# An antibody Fv against the RNA polymerase omega subunit

Let's begin with the surface our antibody covers on the omega subunit of DNA-directed RNA polymerase from Clostridium acetobutylicum. It combines a hydrophobic helical patch, an acidic helix end and an extended C-terminal tail.

Here is the target: MNNSMISPSVVDLKAKTGDRYSLVVITSKRARQIIAGEEPLVDIESNKALTIAINEVDQDKIKFDLPIEGIN

And here is the starting Fv: VH: QVQLVQSGAEVKKPGASVKVSCKASGYTSIFDYMNWVRQAPGQGLEWMGNIFLPRGKTNYNEKFKNRVTMTRDTSTSTVYMELSSLRSEDTAVYYCARSRQGIIPYWGQGTLVTVSS VL: DIVMTQSPDSLAVSLGERATINCKSSQSLYDSNFGKNRLTWYQQKPGQPPKLLIYWASTRASGVPDRFSGSGSGTDFTLTISSLQAEDVAVYYCQNSYDYPLTFGGGTKVEIK

Here is the predicted structure of the unmutated complex.
Amino acid sequence: MNNSMISPSVVDLKAKTGDRYSLVVITSKRARQIIAGEEPLVDIESNKALTIAINEVDQDKIKFDLPIEGIN
Amino acid sequence: QVQLVQSGAEVKKPGASVKVSCKASGYTSIFDYMNWVRQAPGQGLEWMGNIFLPRGKTNYNEKFKNRVTMTRDTSTSTVYMELSSLRSEDTAVYYCARSRQGIIPYWGQGTLVTVSS
Amino acid sequence: DIVMTQSPDSLAVSLGERATINCKSSQSLYDSNFGKNRLTWYQQKPGQPPKLLIYWASTRASGVPDRFSGSGSGTDFTLTISSLQAEDVAVYYCQNSYDYPLTFGGGTKVEIK
């Protein structure tokens, strides 16, 4: 199944190029960790790794080494 | 710099609803959540919930889940919080506040909502 | 819900003296994956929104004077103002940044003695 419909919310962002890239990179990296056997951080009715990773971001569960203040 | 500008003060009767807007300008990041935090006169801070700006997904404090709705309009960079079935206890300053990983570096100026009979 | 408890409720300190504010969480805020305590401090002056002061328990936010420092880990945290200035009169809040719902301490009002 093509997941282009899941991606529209990322495209809707008024994001600088770096921010858009970082969201895609973070969700993809997290999805690969889940495929490799890491435990989900959310309790949802899906076993699809990318769907789990997206919900983890939605619920602010993923911890990344991101600047807390201002990105330009 | 990041600026969050909220709509003006509101006076409401018990049972009514209020919708407060918060317009973001300046720098924005796709890992930011827009929170609503309220503060009753002379009291502390209470988190009501947030909306994940890139996807529009909401995370509500269970205390408000049945009365609060948070939405966004990406075309205008504006977030809305609507609180229904107002009571006198809902009299407070309502802040929109932009967070990253649970930390809130950017706050709006606050919107006073007064609920009186 | 993570309950955040601040002490004292109010504190009067002479100019130039040390102010110490304590914050206790009902569960650990330590994130072993990053080695950081997810505890945040805010300063709020009358009529103003809160201002970010310290995050990750000990990291000063941009523009915050070095007289402000945070310490502690797990469930017990401290905000210290090493030499109180007149502009430091405010209410200080700790916040759970670990998990939702985000929760705040009850606040500590700091005044000049």

Numbering runs sequentially along each chain. Binder residues carry VH or VL, and other residues belong to the target. VH covers L23, I26, V57 and D58, and both chains share the tail from D60 onward.

All structures and binding effects here are computed, and none has been tested experimentally. Each variant is built on the incumbent, the best design so far, and compared with it.

## VH Y33->K/P54->F

Under these changes, predicted affinity hardly moves. VH K33 keeps the tyrosine's hydrogen bond to the V57 backbone and adds a salt bridge with D60, while VH F54 settles against L23. But the pose shifts, and VH N59 loses its bond to the D58 backbone. Gains and losses may cancel, and the starting design stays.

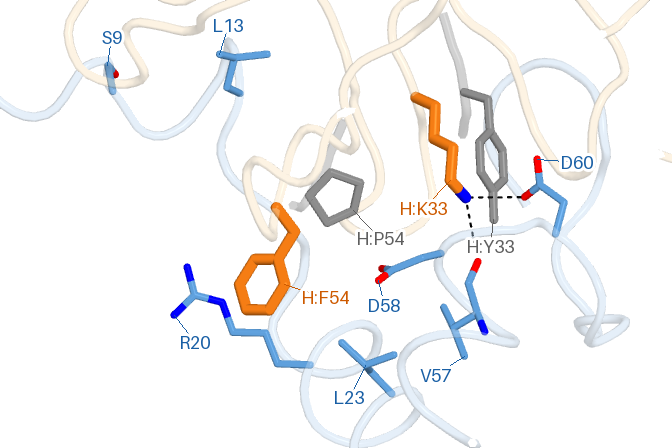
VH Y33->K/P54->F near target L23, V57, D58 and D60, with old side chains gray, new ones orange and target residues blue. Throughout, dashed lines are the polar contacts of just the one model drawn; the text counts only contacts that most of the models share.

## VH Y27->R/N59->H

This variant's predicted grip is looser than before. VH position 27 only grazes the target with either side chain. VH N59, however, hydrogen-bonds to the D58 backbone, and histidine does not, which is the likelier cost.

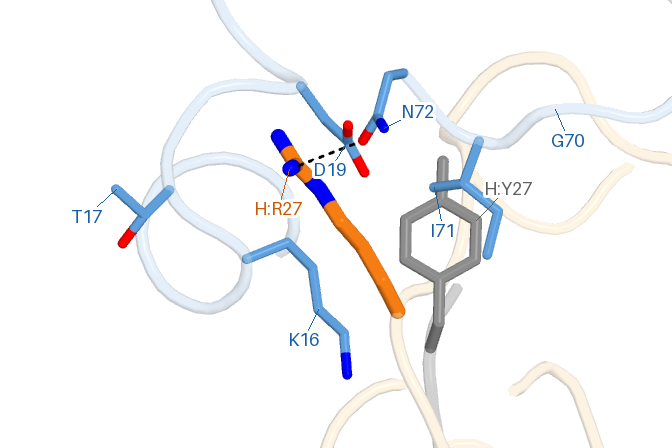
VH Y27->R near target T17, D19, I71 and N72.

## VH F52->Q/VL F34->L

The modelled interface after these changes is plausibly less stable. VH F52 lies against L23, V57 and D58, whereas polar glutamine finds no lasting contact. Nearby, VH Y33 loses its bond to V57, and VH R55 its packing against I54 and D58. VL L34 keeps F64 and D65 but releases K63. A new hydrogen bond from VH S29 to D19 apparently cannot compensate.

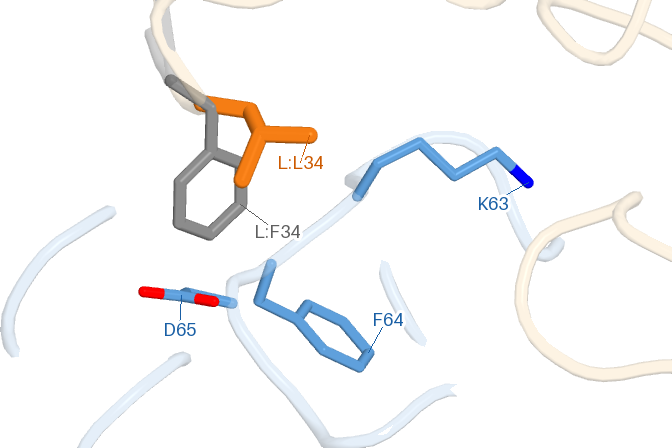
VL F34->L beside target K63, F64 and D65, with the old binder laid onto the new pose.

## VH F31->T/F52->H

Here the predicted affinity moves downward. VH F31 covers S22, L23, I26 and L66 in the incumbent, and VH F52 adjoins it on L23. Smaller, more polar residues probably serve this greasy patch poorly, though the variant's placement is too uncertain to show new contacts.

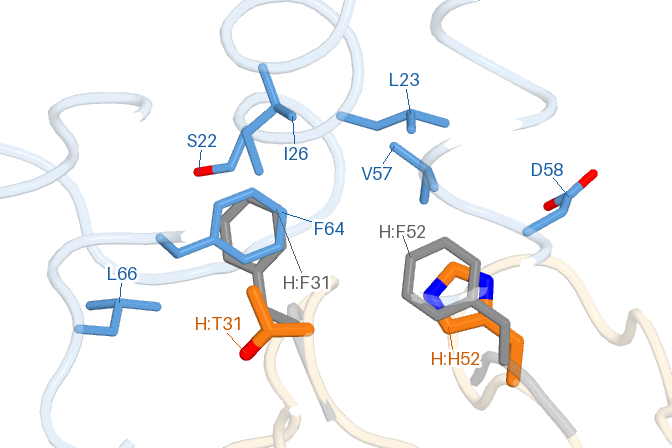
VH F31->T/F52->H near target S22, L23, I26, V57 and L66.

## VH Y27->L/VL D99->F

We again expect a looser grip, and the pose is unreliable. VH Y27 only brushes I71, but VL D99 forms a salt bridge with K61. Phenylalanine cannot pair with that charge, so it is the more natural suspect.

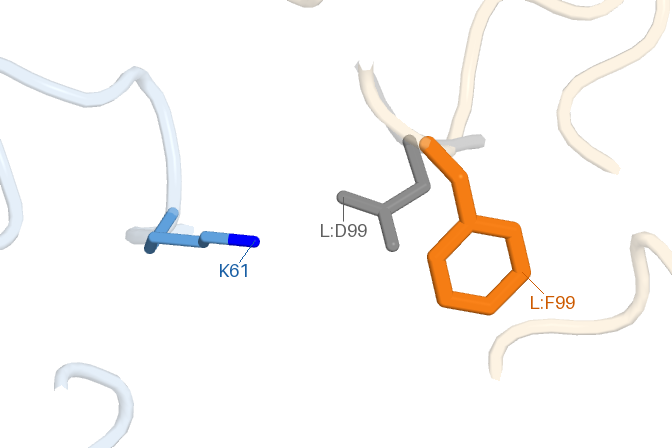
VL D99->F beside target K61, with the variant laid onto the earlier pose.

## VH F52->L/VL A61->Q

The interface is plausibly less stable, and the model cannot place the binder with confidence. Leucine keeps VH position 52 hydrophobic but may not replace a flat ring against L23 and V57. The larger side chain at VL position 61, previously just within reach of E69, could also contribute.

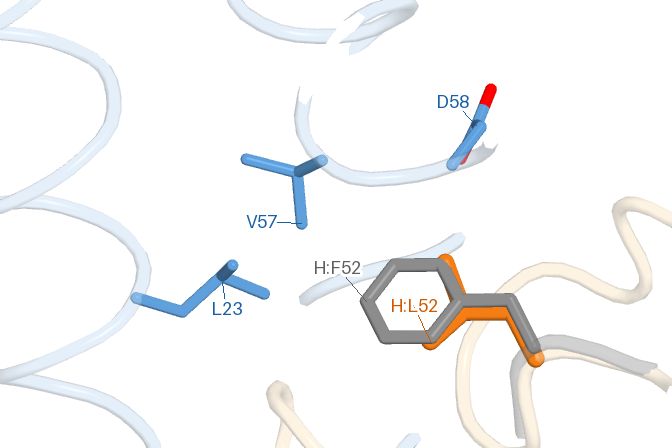
VH F52->L near target L23, V57 and D58, with the variant laid onto the earlier pose.

## VH S29->L/VL P101->R

Under this pair, computed affinity falls, with no dependable pose. VH S29 merely skims D19 and I71, and VL P101 has no stable contact, so the contacts don't explain the result. Losing the proline might disturb CDR-L3.

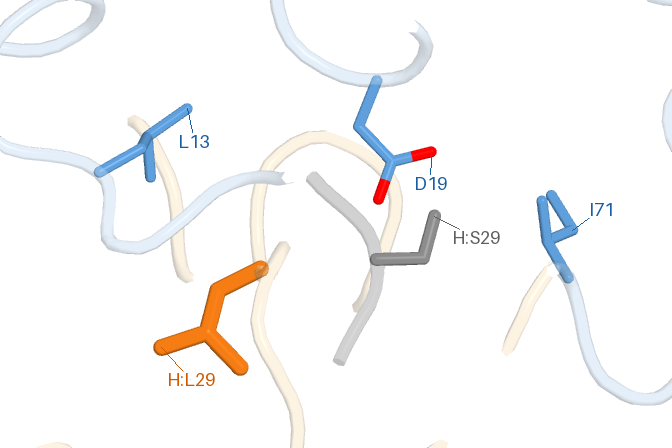
VH S29->L near target L13, D19 and I71, with the variant laid onto the earlier pose.

## VH L53->P/VL F34->L

This variant's predicted grip is tighter than before, and it becomes the incumbent. Notice that VH position 53 has no steady contact before or after, while VL L34 retains only K63. The pose shifts: VH F31 leaves S22 and L23 and now sits among L13, Y21, I26, F64 and L66. Proline may reshape CDR-H2, but we cannot credit either change alone.

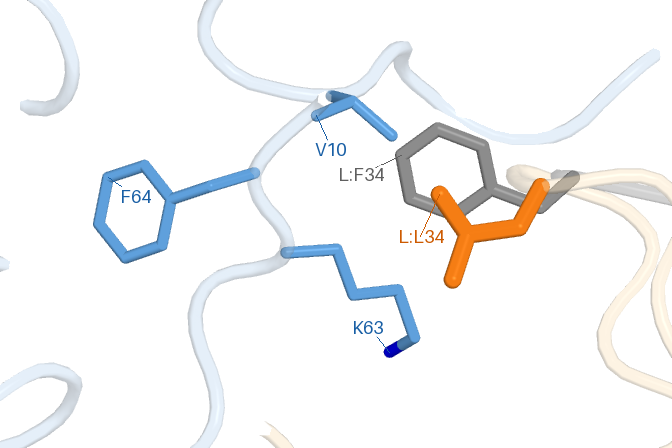
VL F34->L near target V10, K63 and F64, with the old binder laid onto the new pose.

## VH T28->N/VL Y55->W

The modelled interface is plausibly less stable. VH position 28 stays off the target, the framework tryptophan rests on I68 as the tyrosine does, and VL R38 even gains contact with K63. These contacts leave the decline unexplained.

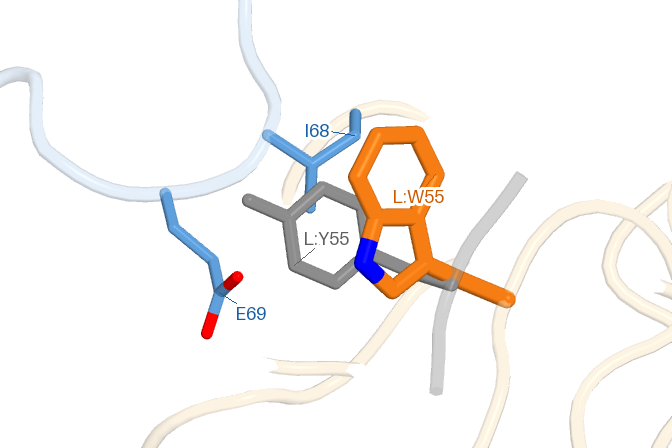
VL Y55->W beside target I68 and E69.

## VH T28->S/Y33->P

Predicted affinity drops sharply, and no trustworthy pose emerges. VH T28 has no regular contact to lose, but VH Y33 bonds to the V57 backbone and leans on D60. Proline has no donor for that bond and may also distort CDR-H1.

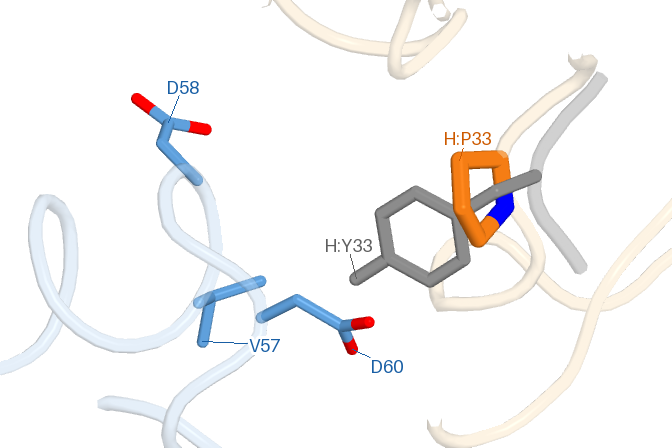
VH Y33->P near target V57, D58 and D60.

## VH F31->Y/VL Y100->F

The expected grip is far looser, with the binder's placement in doubt. One hydroxyl is added and another removed. VH Y31 would bring a polar group among L13, I26, F64 and L66, while VL F100 cannot keep the hydrogen bond to D60. Either could be costly.

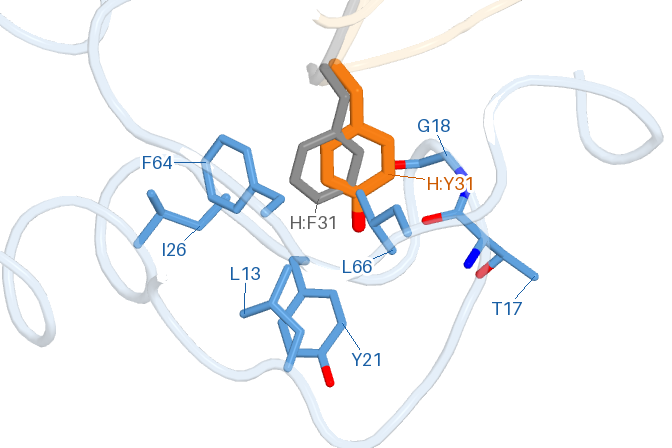
VH F31->Y among target L13, Y21, I26, F64 and L66, with the variant laid onto the earlier pose.

## VH S29->D/Y33->W

The interface is predicted to be much less stable, again without a reliable pose. VH S29 has no persistent contact, though aspartate adds a charge. At VH position 33, tyrosine and lysine both reach the V57 backbone with a donor at their tips, and bulky tryptophan may lack that geometry.

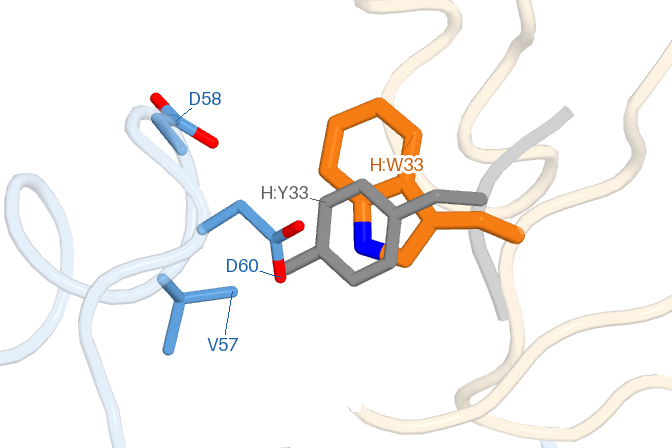
VH Y33->W near target V57, D58 and D60.

## VH F31->L/Y106->I

Under these changes, predicted affinity moves downward. VH L31 keeps L13, I26 and F64 but loses Y21 and L66, and VH I30 also leaves Y21. VH position 106 only trades a glancing touch on E69 for one on N72. Leucine probably underfills the hydrophobic site.

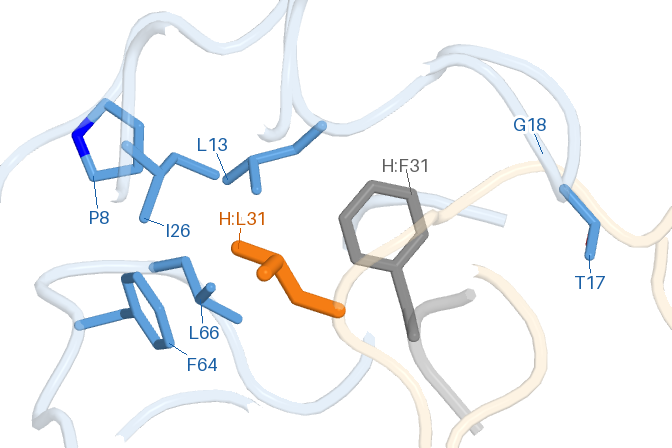
VH F31->L among target L13, I26, F64 and L66.

## VH P54->F/VL R38->F

The predicted grip is tighter, so this variant takes over as incumbent. VH P54 scarcely meets L23, whereas phenylalanine lies against D19. VL R38 hardly reaches K63, whereas its replacement packs there, joined by VL Y98 and VH Q101, which also gains I68. A ring plausibly suits lysine's long chain better than another positive charge, though neither change is tested alone.

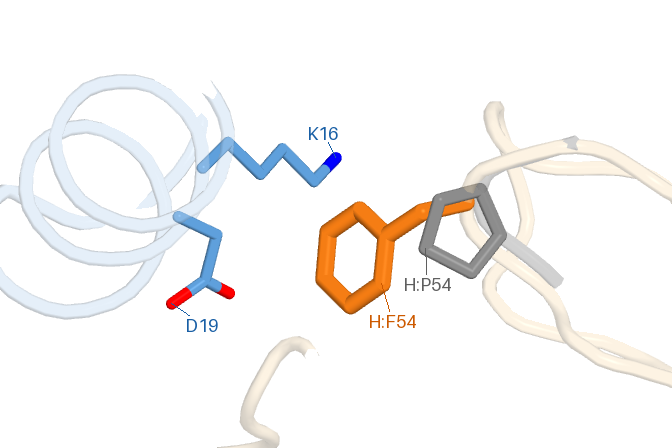
VH P54->F near target K16 and D19, with the old binder laid onto the new pose.

## VH F52->Y/R98->S

The modelled interface is plausibly more stable, and both changes join the incumbent. VH Y52 preserves the ring against V57, VH position 98 has no steady contact either way, and VH Y106 loses a hydrogen bond to the E69 backbone. The contacts offer no clear reason for the gain.

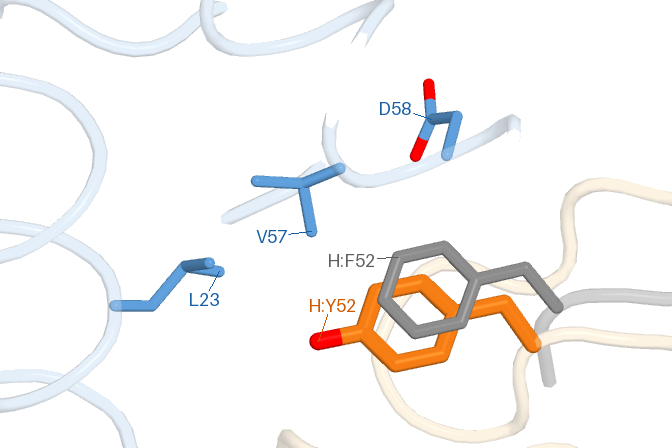
VH F52->Y near target L23, V57 and D58.

## VH Y27->A/R100->W

Here predicted affinity falls steeply. Alanine gives up VH Y27's contact with N72. VH R100 runs along L66, I68 and N72 and bonds to the P67 backbone, while tryptophan instead meets F64 and D65. The pose shifts, and although VL W56 gains D65, VH I30 loses I26, VH F31 loses L66 and VH Q101 loses I68. The arginine probably helps anchor the tail.

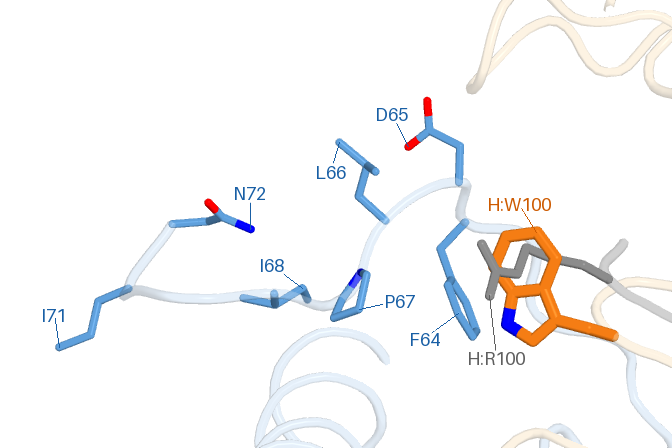
VH R100->W near target F64, D65, L66, P67, I68 and N72.

## What this target wants

The best design carries VH F52->Y/L53->P/P54->F/R98->S and VL F34->L/R38->F. Its modelled interface is confident, and its predicted binding is far better than at the start.

Here is its sequence: VH: QVQLVQSGAEVKKPGASVKVSCKASGYTSIFDYMNWVRQAPGQGLEWMGNIYPFRGKTNYNEKFKNRVTMTRDTSTSTVYMELSSLRSEDTAVYYCASSRQGIIPYWGQGTLVTVSS VL: DIVMTQSPDSLAVSLGERATINCKSSQSLYDSNLGKNFLTWYQQKPGQPPKLLIYWASTRASGVPDRFSGSGSGTDFTLTISSLQAEDVAVYYCQNSYDYPLTFGGGTKVEIK

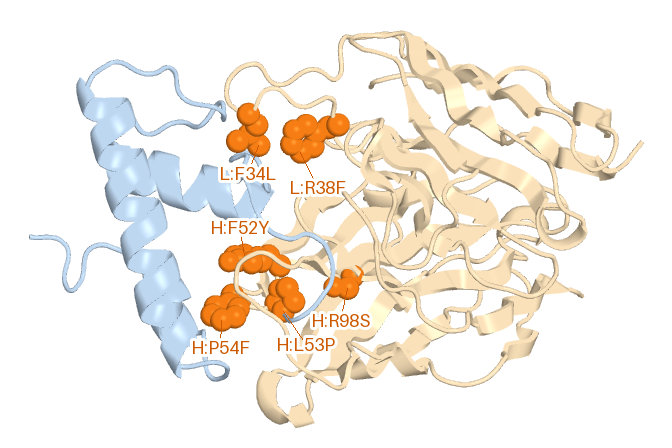
The whole final complex, with the target pale blue, the binder pale orange and side chains that differ from the start as orange spheres.

So what do the predictions favor, bearing in mind that changes come in pairs? On the hydrophobic patch, they favor VH I30 and F31 against I26, with the phenylalanine also reaching F64 and L66. Against V57, they favor phenylalanine or tyrosine at VH position 52.

Around the acidic helix end, they favor polar partners: VH Y33 and N59 for the backbone of V57 and D58, VH R55 for the charge of D58, and VL Y100 for D60. Next door, VL D99 pairs with K61.

Along the tail, they favor backbone hydrogen bonds from VH R100 and Q101, uncharged packing around K63 from VL L34, F38 and Y98, and nonpolar cover for I68 from VH I103 and VL Y55 and W56.

They argue against shrinking VH F31 or making it polar, giving up the six-membered ring at VH position 52, putting proline or tryptophan at VH position 33, and replacing a side chain that bonds to the target with one that cannot.